# Variants of a minibinder against an Xre family antitoxin

The target was the antitoxin component (Xre family) of a toxin-antitoxin system.

Target sequence: MEMADPLNVTSHQHHPGDHAAEDPAPRGEDLAALLQRLLDQVPDKNQKDLADAAGIRYPTLNAWVNRTRGTSRIDPDSLRSLRDVFRSWGVETTVGEFFAAAGRPVPGPSSDEREARLLKLYQQLPEDKQRALVKDAEAMLAVSRAS

Starting binder sequence: SEESERIYKEIARIMIQDLQWQIASLASDRRAAEQDPDEEYDEAAVEEWTEEIEGAQRALRLARRALEAA

In silico complex, binder last:
Amino acid sequence: MEMADPLNVTSHQHHPGDHAAEDPAPRGEDLAALLQRLLDQVPDKNQKDLADAAGIRYPTLNAWVNRTRGTSRIDPDSLRSLRDVFRSWGVETTVGEFFAAAGRPVPGPSSDEREARLLKLYQQLPEDKQRALVKDAEAMLAVSRAS
Amino acid sequence: SEESERIYKEIARIMIQDLQWQIASLASDRRAAEQDPDEEYDEAAVEEWTEEIEGAQRALRLARRALEAA
């Protein structure tokens, strides 16, 4: 009883441009493993430093690192804050990497590009439009929290 | 101005895409929790995800209205 796999063709080519229609293959790294790997790259920082910088309670972060708490309900803003802290510490990482590690849908292939583009576009707006955009974002946040 | 309106619309489209992703992520989390064979069904957690999805859907509708108005 031998299984044959004649269609197992592995391709890891990365297509240039914005036309990646498939999700990337999962890395298999969970959030605990990701956080430990990234912290290993900044040996002068620890979990408490990360929690403080990201605005996350230390016991919550520690529970993710020790796998004593599930990651399926992590606030998306917390995942983004973690990525931002590591980038501010000079560690290369992406929002998509954090969402994949938390076991959630990976953002589209342009999440970091979209953030950079958003900042570029915002800076081109006149000041009154910049203020209007911030008010719109605040309104969207307010309606999302209303119950 | 026509240029600032185009820029505003592009920003609105980016925000809409992010909200759509948030909704998909929350729905995936809820589905995973509902189907976990090693966890007792947690109705309160599922309800919290449902409320968060509905909140994001409200924000998405507001973002779409902003895009149409620009």

All structures and binding effects described here were computed, and none was measured.

## The target's proline-rich loop and Arg73

The first trial applied W21Y to the starting design, which served as the initial template, or best design so far. Binder Trp21, in helix 1, rested against target Phe99 and Pro107. Computed binding was essentially unchanged, and the edit was not kept. Tyrosine retained target Pro107 and traded Phe99 for Pro105, suggesting that either aromatic ring could suit this surface.

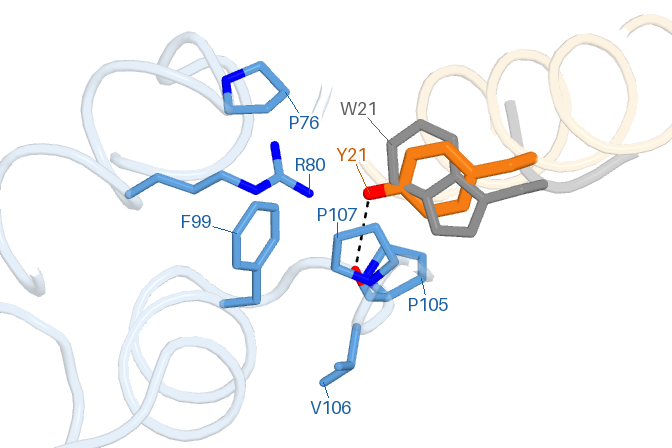
W21Y, with the old side chain in gray, the new one in orange and target residues, including Phe99, Pro105 and Pro107, in blue. Throughout, dashed lines are the polar contacts of just the one model drawn; the discussion ignores those that don't recur across predictions.

A45E replaced an alanine in binder helix 2 that only grazed target Arg73. Predicted affinity stayed about level, so the template stood. Glutamate also made only marginal contact and formed no salt bridge, despite its complementary charge.

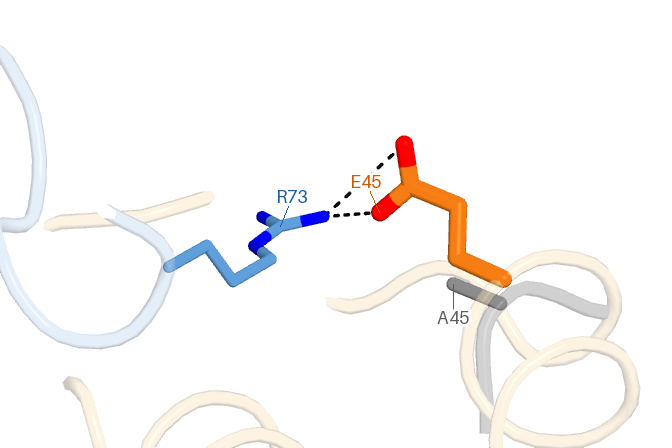
A45E beside target Arg73, with the old binder laid onto the new pose.

## Helix 1 along the target's leucines and Pro105

I11D altered binder Ile11, which nestled among target Leu121, Leu125 and Leu133. The calculation strongly disfavored it, and isoleucine stayed. The variant could not be placed reliably on the target, so its contacts were unknown. Burying a charge among leucines, away from water, was the likely cost.

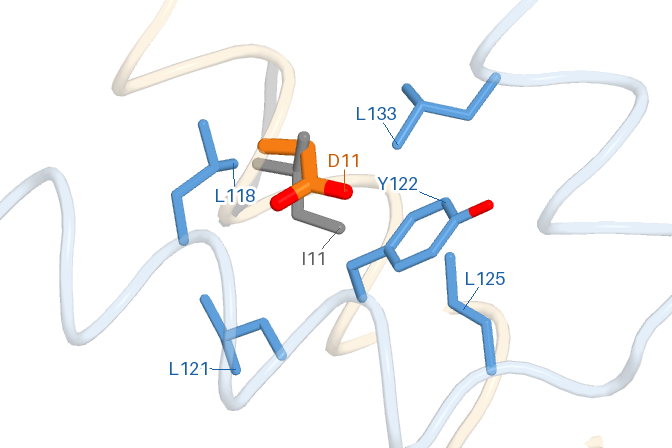
I11D laid onto the earlier design's pose, among target Leu118, Leu121, Tyr122, Leu125 and Leu133.

Farther along the helix, A24R lengthened a binder side chain that brushed target Pro105. Computed binding hardly moved, and the edit was set aside. Arginine touched the proline just as lightly, apparently finding no partner for its charge.

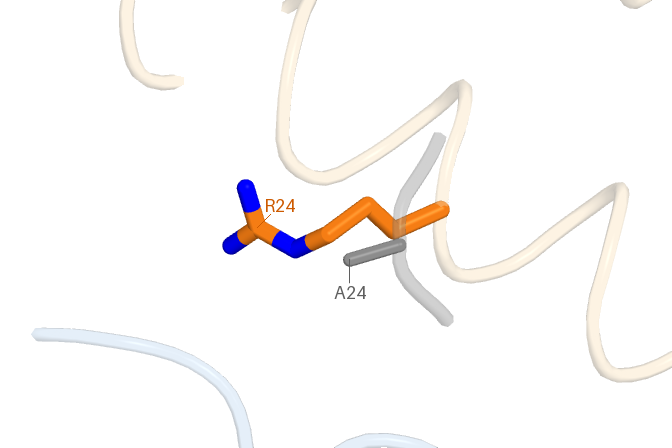
A24R, with no target residue close enough to be drawn.

## Helix 2 and the target's C-terminal helix

Binder Ala66 had only glancing contact with target Asp136 before the edit A66F. Predicted affinity increased, and this variant became the template. The ring lay against target Asp136 and Met140, probably covering surface that a methyl group could not reach. Binder Glu10 lost its packing against target Arg117, as it also had in the earlier neutral trials.

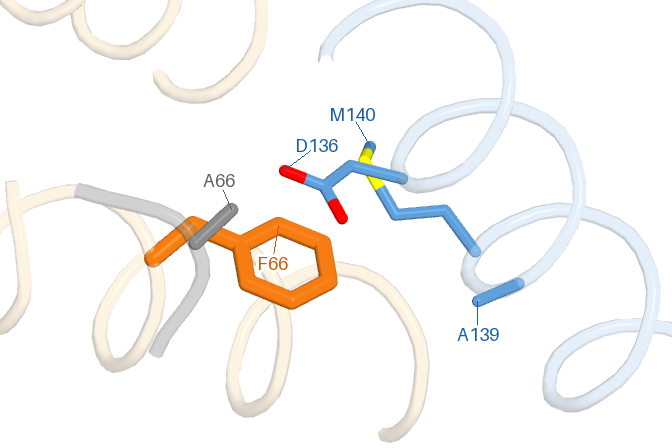
A66F with target Asp136, Ala139 and Met140.

A45E was tried on this new template, where binder Ala45 had no consistent target contact. The calculation showed no preference, and alanine remained. The pose shifted, but glutamate found no lasting partner.

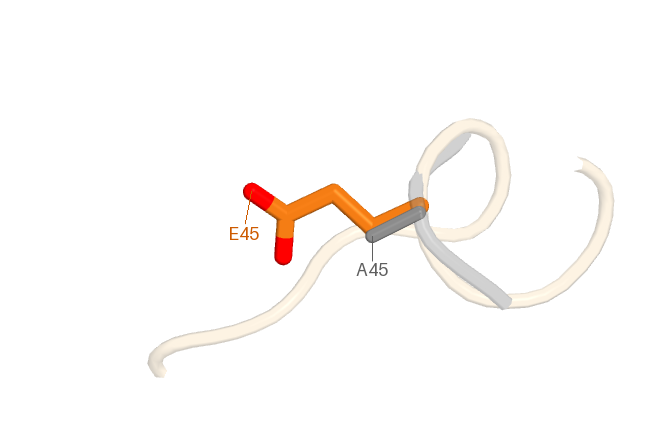
A45E, with the old binder laid onto the new pose and no target residue near enough to draw.

## The two ends of helix 1

S28H replaced a binder serine that sat against target Pro105. Computed binding went up sharply, and the edit joined A66F in the template. Histidine contacted target Arg104 and Pro105 and hydrogen-bonded to the backbone of target Ser72, so it may have helped by bridging two loop segments. Elsewhere, binder Trp21 gained packing and a backbone hydrogen bond with target Pro105, and binder Ile14 reached target Arg114.

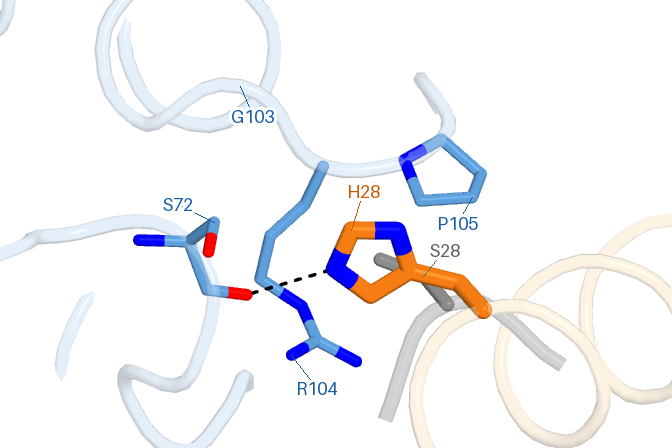
S28H with target Ser72, Gly103, Arg104 and Pro105.

At the opposite end, S4L changed a binder serine that touched target Pro126. Predicted affinity decreased steeply, and serine was retained. Leucine still met the proline, while binder Ala63 lost contact with target Met140. The larger side chain may have disturbed how the binder sat, but the contacts did not explain so large a loss.

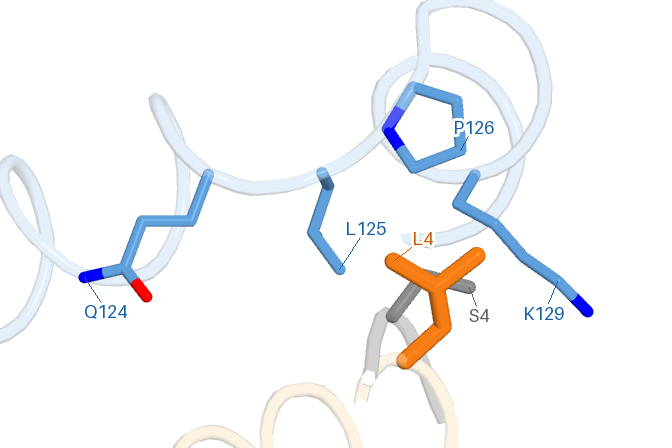
S4L with target Gln124, Leu125, Pro126 and Lys129.

## Helix 2 near target Val143 and Arg73

R58L removed a binder arginine that lay along target Val143 and hydrogen-bonded to the backbone of Val143 and Ser144. Computed binding went down, leaving the template as it was. Leucine preserved the valine contact but not the hydrogen bonds. Backbone carbonyls are often exposed near the end of a helix, which probably made a donor useful here.

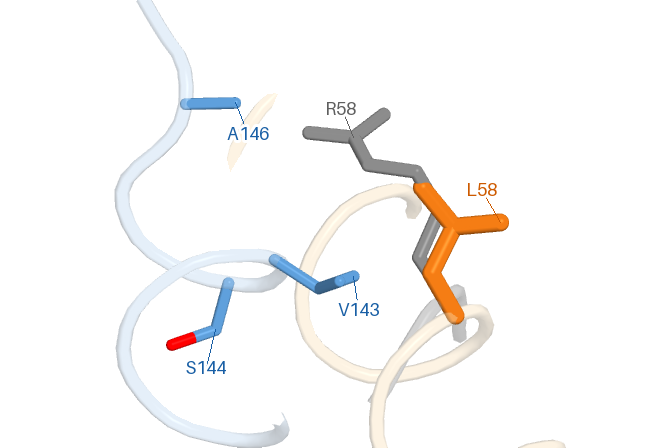
R58L with target Val143, Ser144 and Ala146.

W49Y edited binder Trp49, which had touched target Arg73 in the starting design but had no persistent contact in the current template. Predicted affinity was similar, and tryptophan stayed. Tyrosine only skimmed that arginine, consistent with a peripheral position.

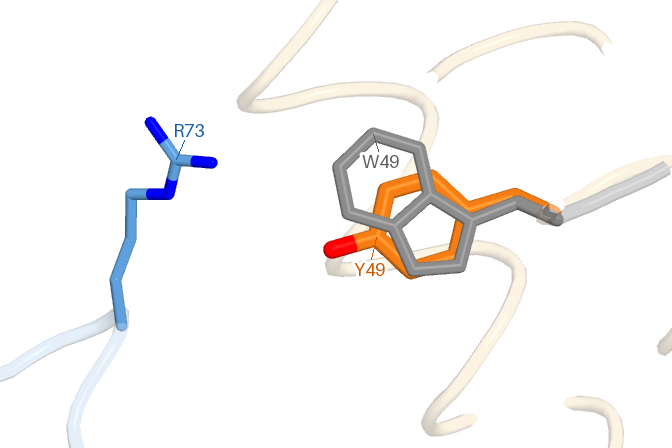
W49Y beside target Arg73.

## Positions bordering the interface

A12L enlarged a binder alanine in helix 1 that made no regular contact with the target. The calculation favored the edit, and it was carried forward with S28H and A66F. Leucine made no regular contact either, but binder Tyr8 gained contacts with target Leu125 and Lys129 and a hydrogen bond to the backbone of Ala132. The benefit was presumably indirect, perhaps through packing within the binder that adjusted helix 1.

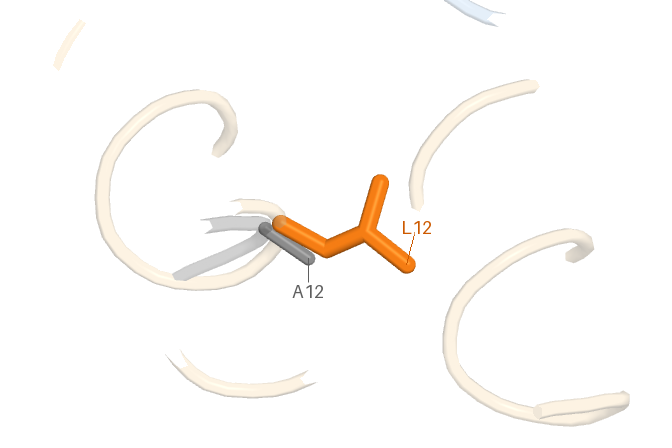
A12L, with no target residue within drawing range.

A45E was then applied to the updated template, in which binder Ala45 still lacked a stable target partner. Computed binding held steady, and the edit was not adopted. Glutamate again stayed unengaged, suggesting that it mostly faced solvent.

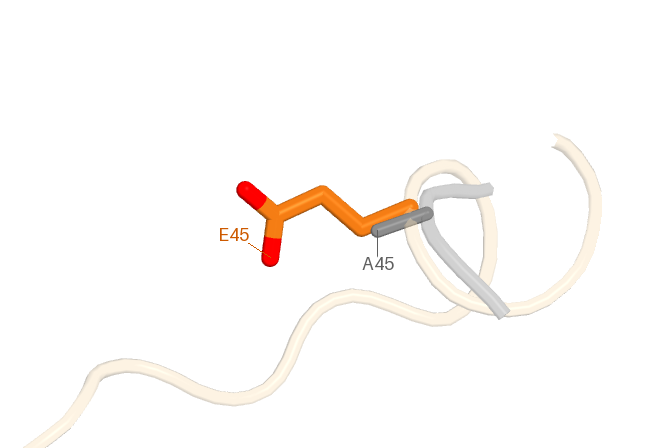
A45E, with no target residue close enough to show.

## Binder side chains facing the target's C-terminal helices

I7L exchanged binder Ile7, which contacted target Leu121, Gln124 and Leu125, for its isomer. There was no clear change in predicted affinity, and the template was kept. Leucine touched only the glutamine, so this position's contacts with the target leucines appeared dispensable.

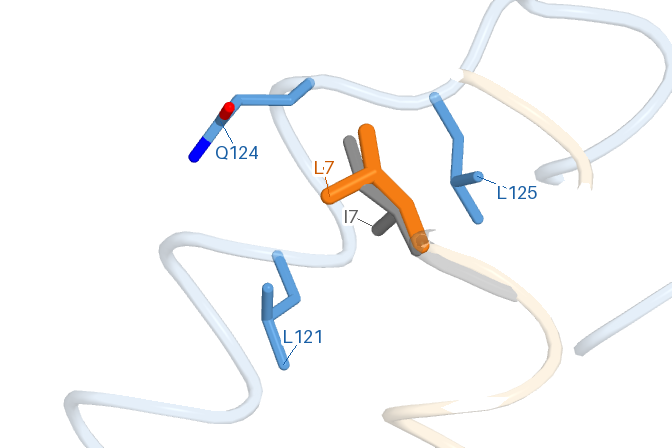
I7L with target Leu121, Gln124 and Leu125.

Y8M replaced binder Tyr8, which lay across target Leu125, Lys129, Ala132 and Leu133 and hydrogen-bonded to Asp136 and the Ala132 backbone. The edit was neither favored nor disfavored, and tyrosine remained. Methionine contacted only target Lys129 and Leu133, without the hydrogen bonds. A flexible nonpolar side chain seemed to be enough.

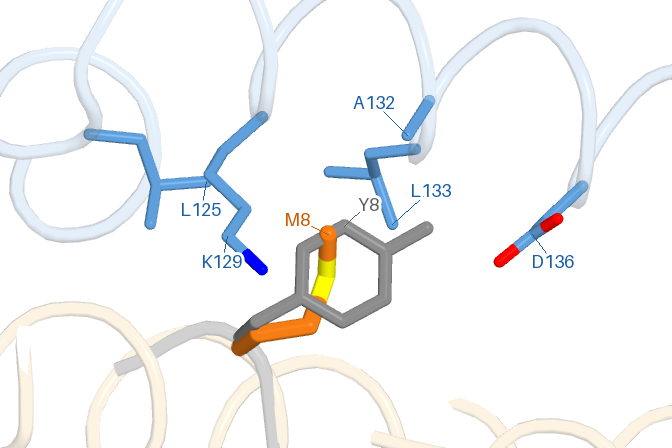
Y8M with target Leu125, Lys129, Ala132, Leu133 and Asp136.

D18T changed a binder aspartate in helix 1 that sat against target Arg114 and formed a salt bridge with it. Predicted affinity decreased, so aspartate was retained. Threonine made a hydrogen bond to the arginine, but a neutral hydroxyl was probably a poor substitute for an opposite charge.

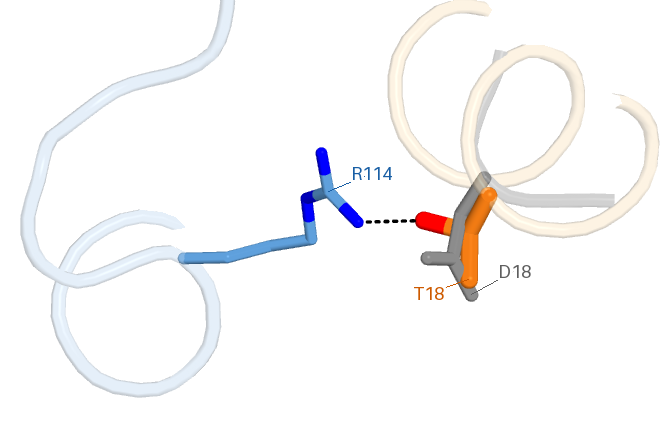
D18T beside target Arg114.

Y8W returned to binder Tyr8, with its contacts from target Leu125 to Leu133 and its hydrogen bonds to Ala132 and Asp136. Computed binding went down, and the edit was dropped. Tryptophan touched target Lys129, Ala132, Leu133 and Asp136 but lost Leu125 and the hydrogen bonds. Because methionine had shed those same interactions without a clear penalty, the bulk or rigidity of the indole was the likelier cause.

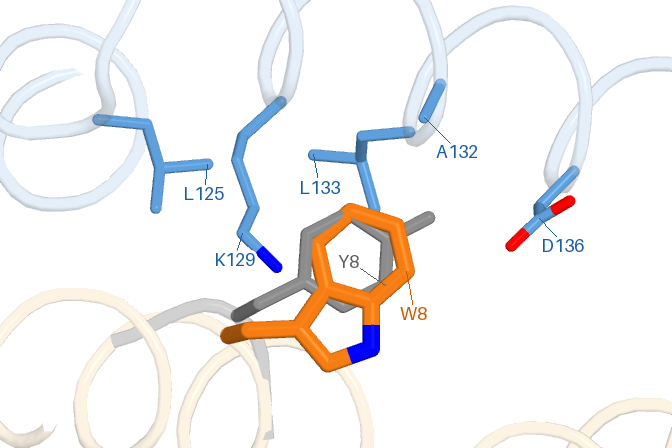
Y8W with target Leu125, Lys129, Ala132, Leu133 and Asp136.

In helix 2, F66D replaced the binder ring that covered target Asp136 and Met140. The calculation disfavored it, and phenylalanine stayed. Aspartate gave up that packing and placed a negative charge near target Asp136, both plausible costs. Binder Tyr8 also lost its contact with target Lys129 and its hydrogen bond to the Ala132 backbone.

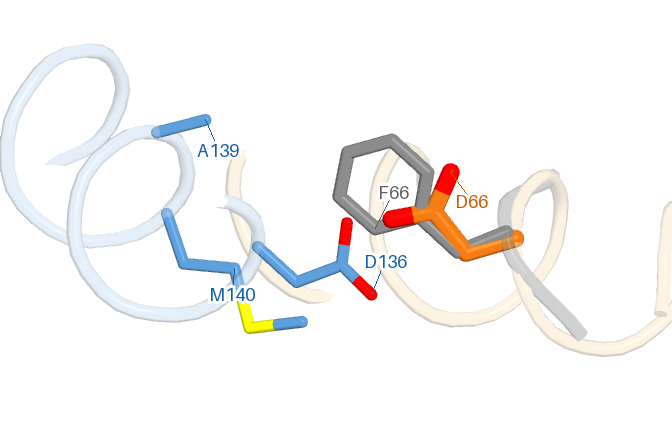
F66D with target Asp136, Ala139 and Met140.

## The interface as a whole

The best design in the series carried A12L, S28H and A66F. Its computed binding was far above that of the starting design, and its interface was predicted with confidence.

Final binder sequence: SEESERIYKEILRIMIQDLQWQIASLAHDRRAAEQDPDEEYDEAAVEEWTEEIEGAQRALRLARRFLEAA

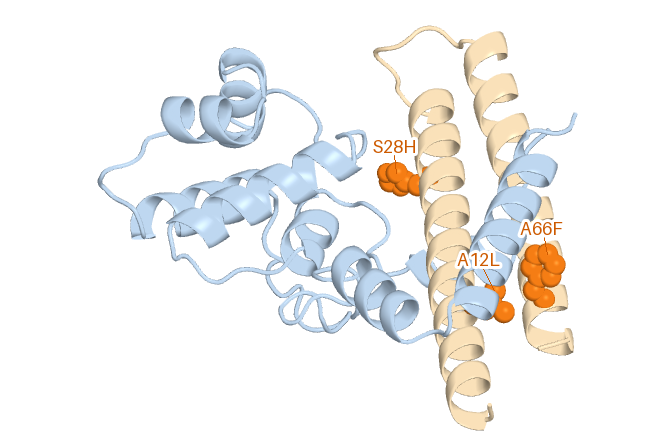
The final complex, with the target in pale blue, the binder in pale orange and the side chains changed by A12L, S28H and A66F as orange spheres.

Along the target's C-terminal helices, the predictions favored a largely nonpolar binder face. This meant isoleucine at binder position 11 among the target leucines, tyrosine or methionine at 8, and phenylalanine at 66, which joined binder Met15 and Leu62 around target Met140. Leucine at binder position 12 appeared to support this face indirectly.

At the target's loops, they favored an aromatic ring at binder position 21 and histidine at 28, which combined packing with a backbone hydrogen bond. Elsewhere, the preferred polar anchors were binder Asp18, paired with target Arg114, and binder Arg58, donating hydrogen bonds to the target backbone near Val143.

The calculations argued against aspartate at binder positions 11 and 66, leucine in place of the small serine at 4, tryptophan at 8, and the uncharged replacements tried at 18 and 58. The edits tried at binder positions 7, 24, 45 and 49 left predicted affinity about where it was.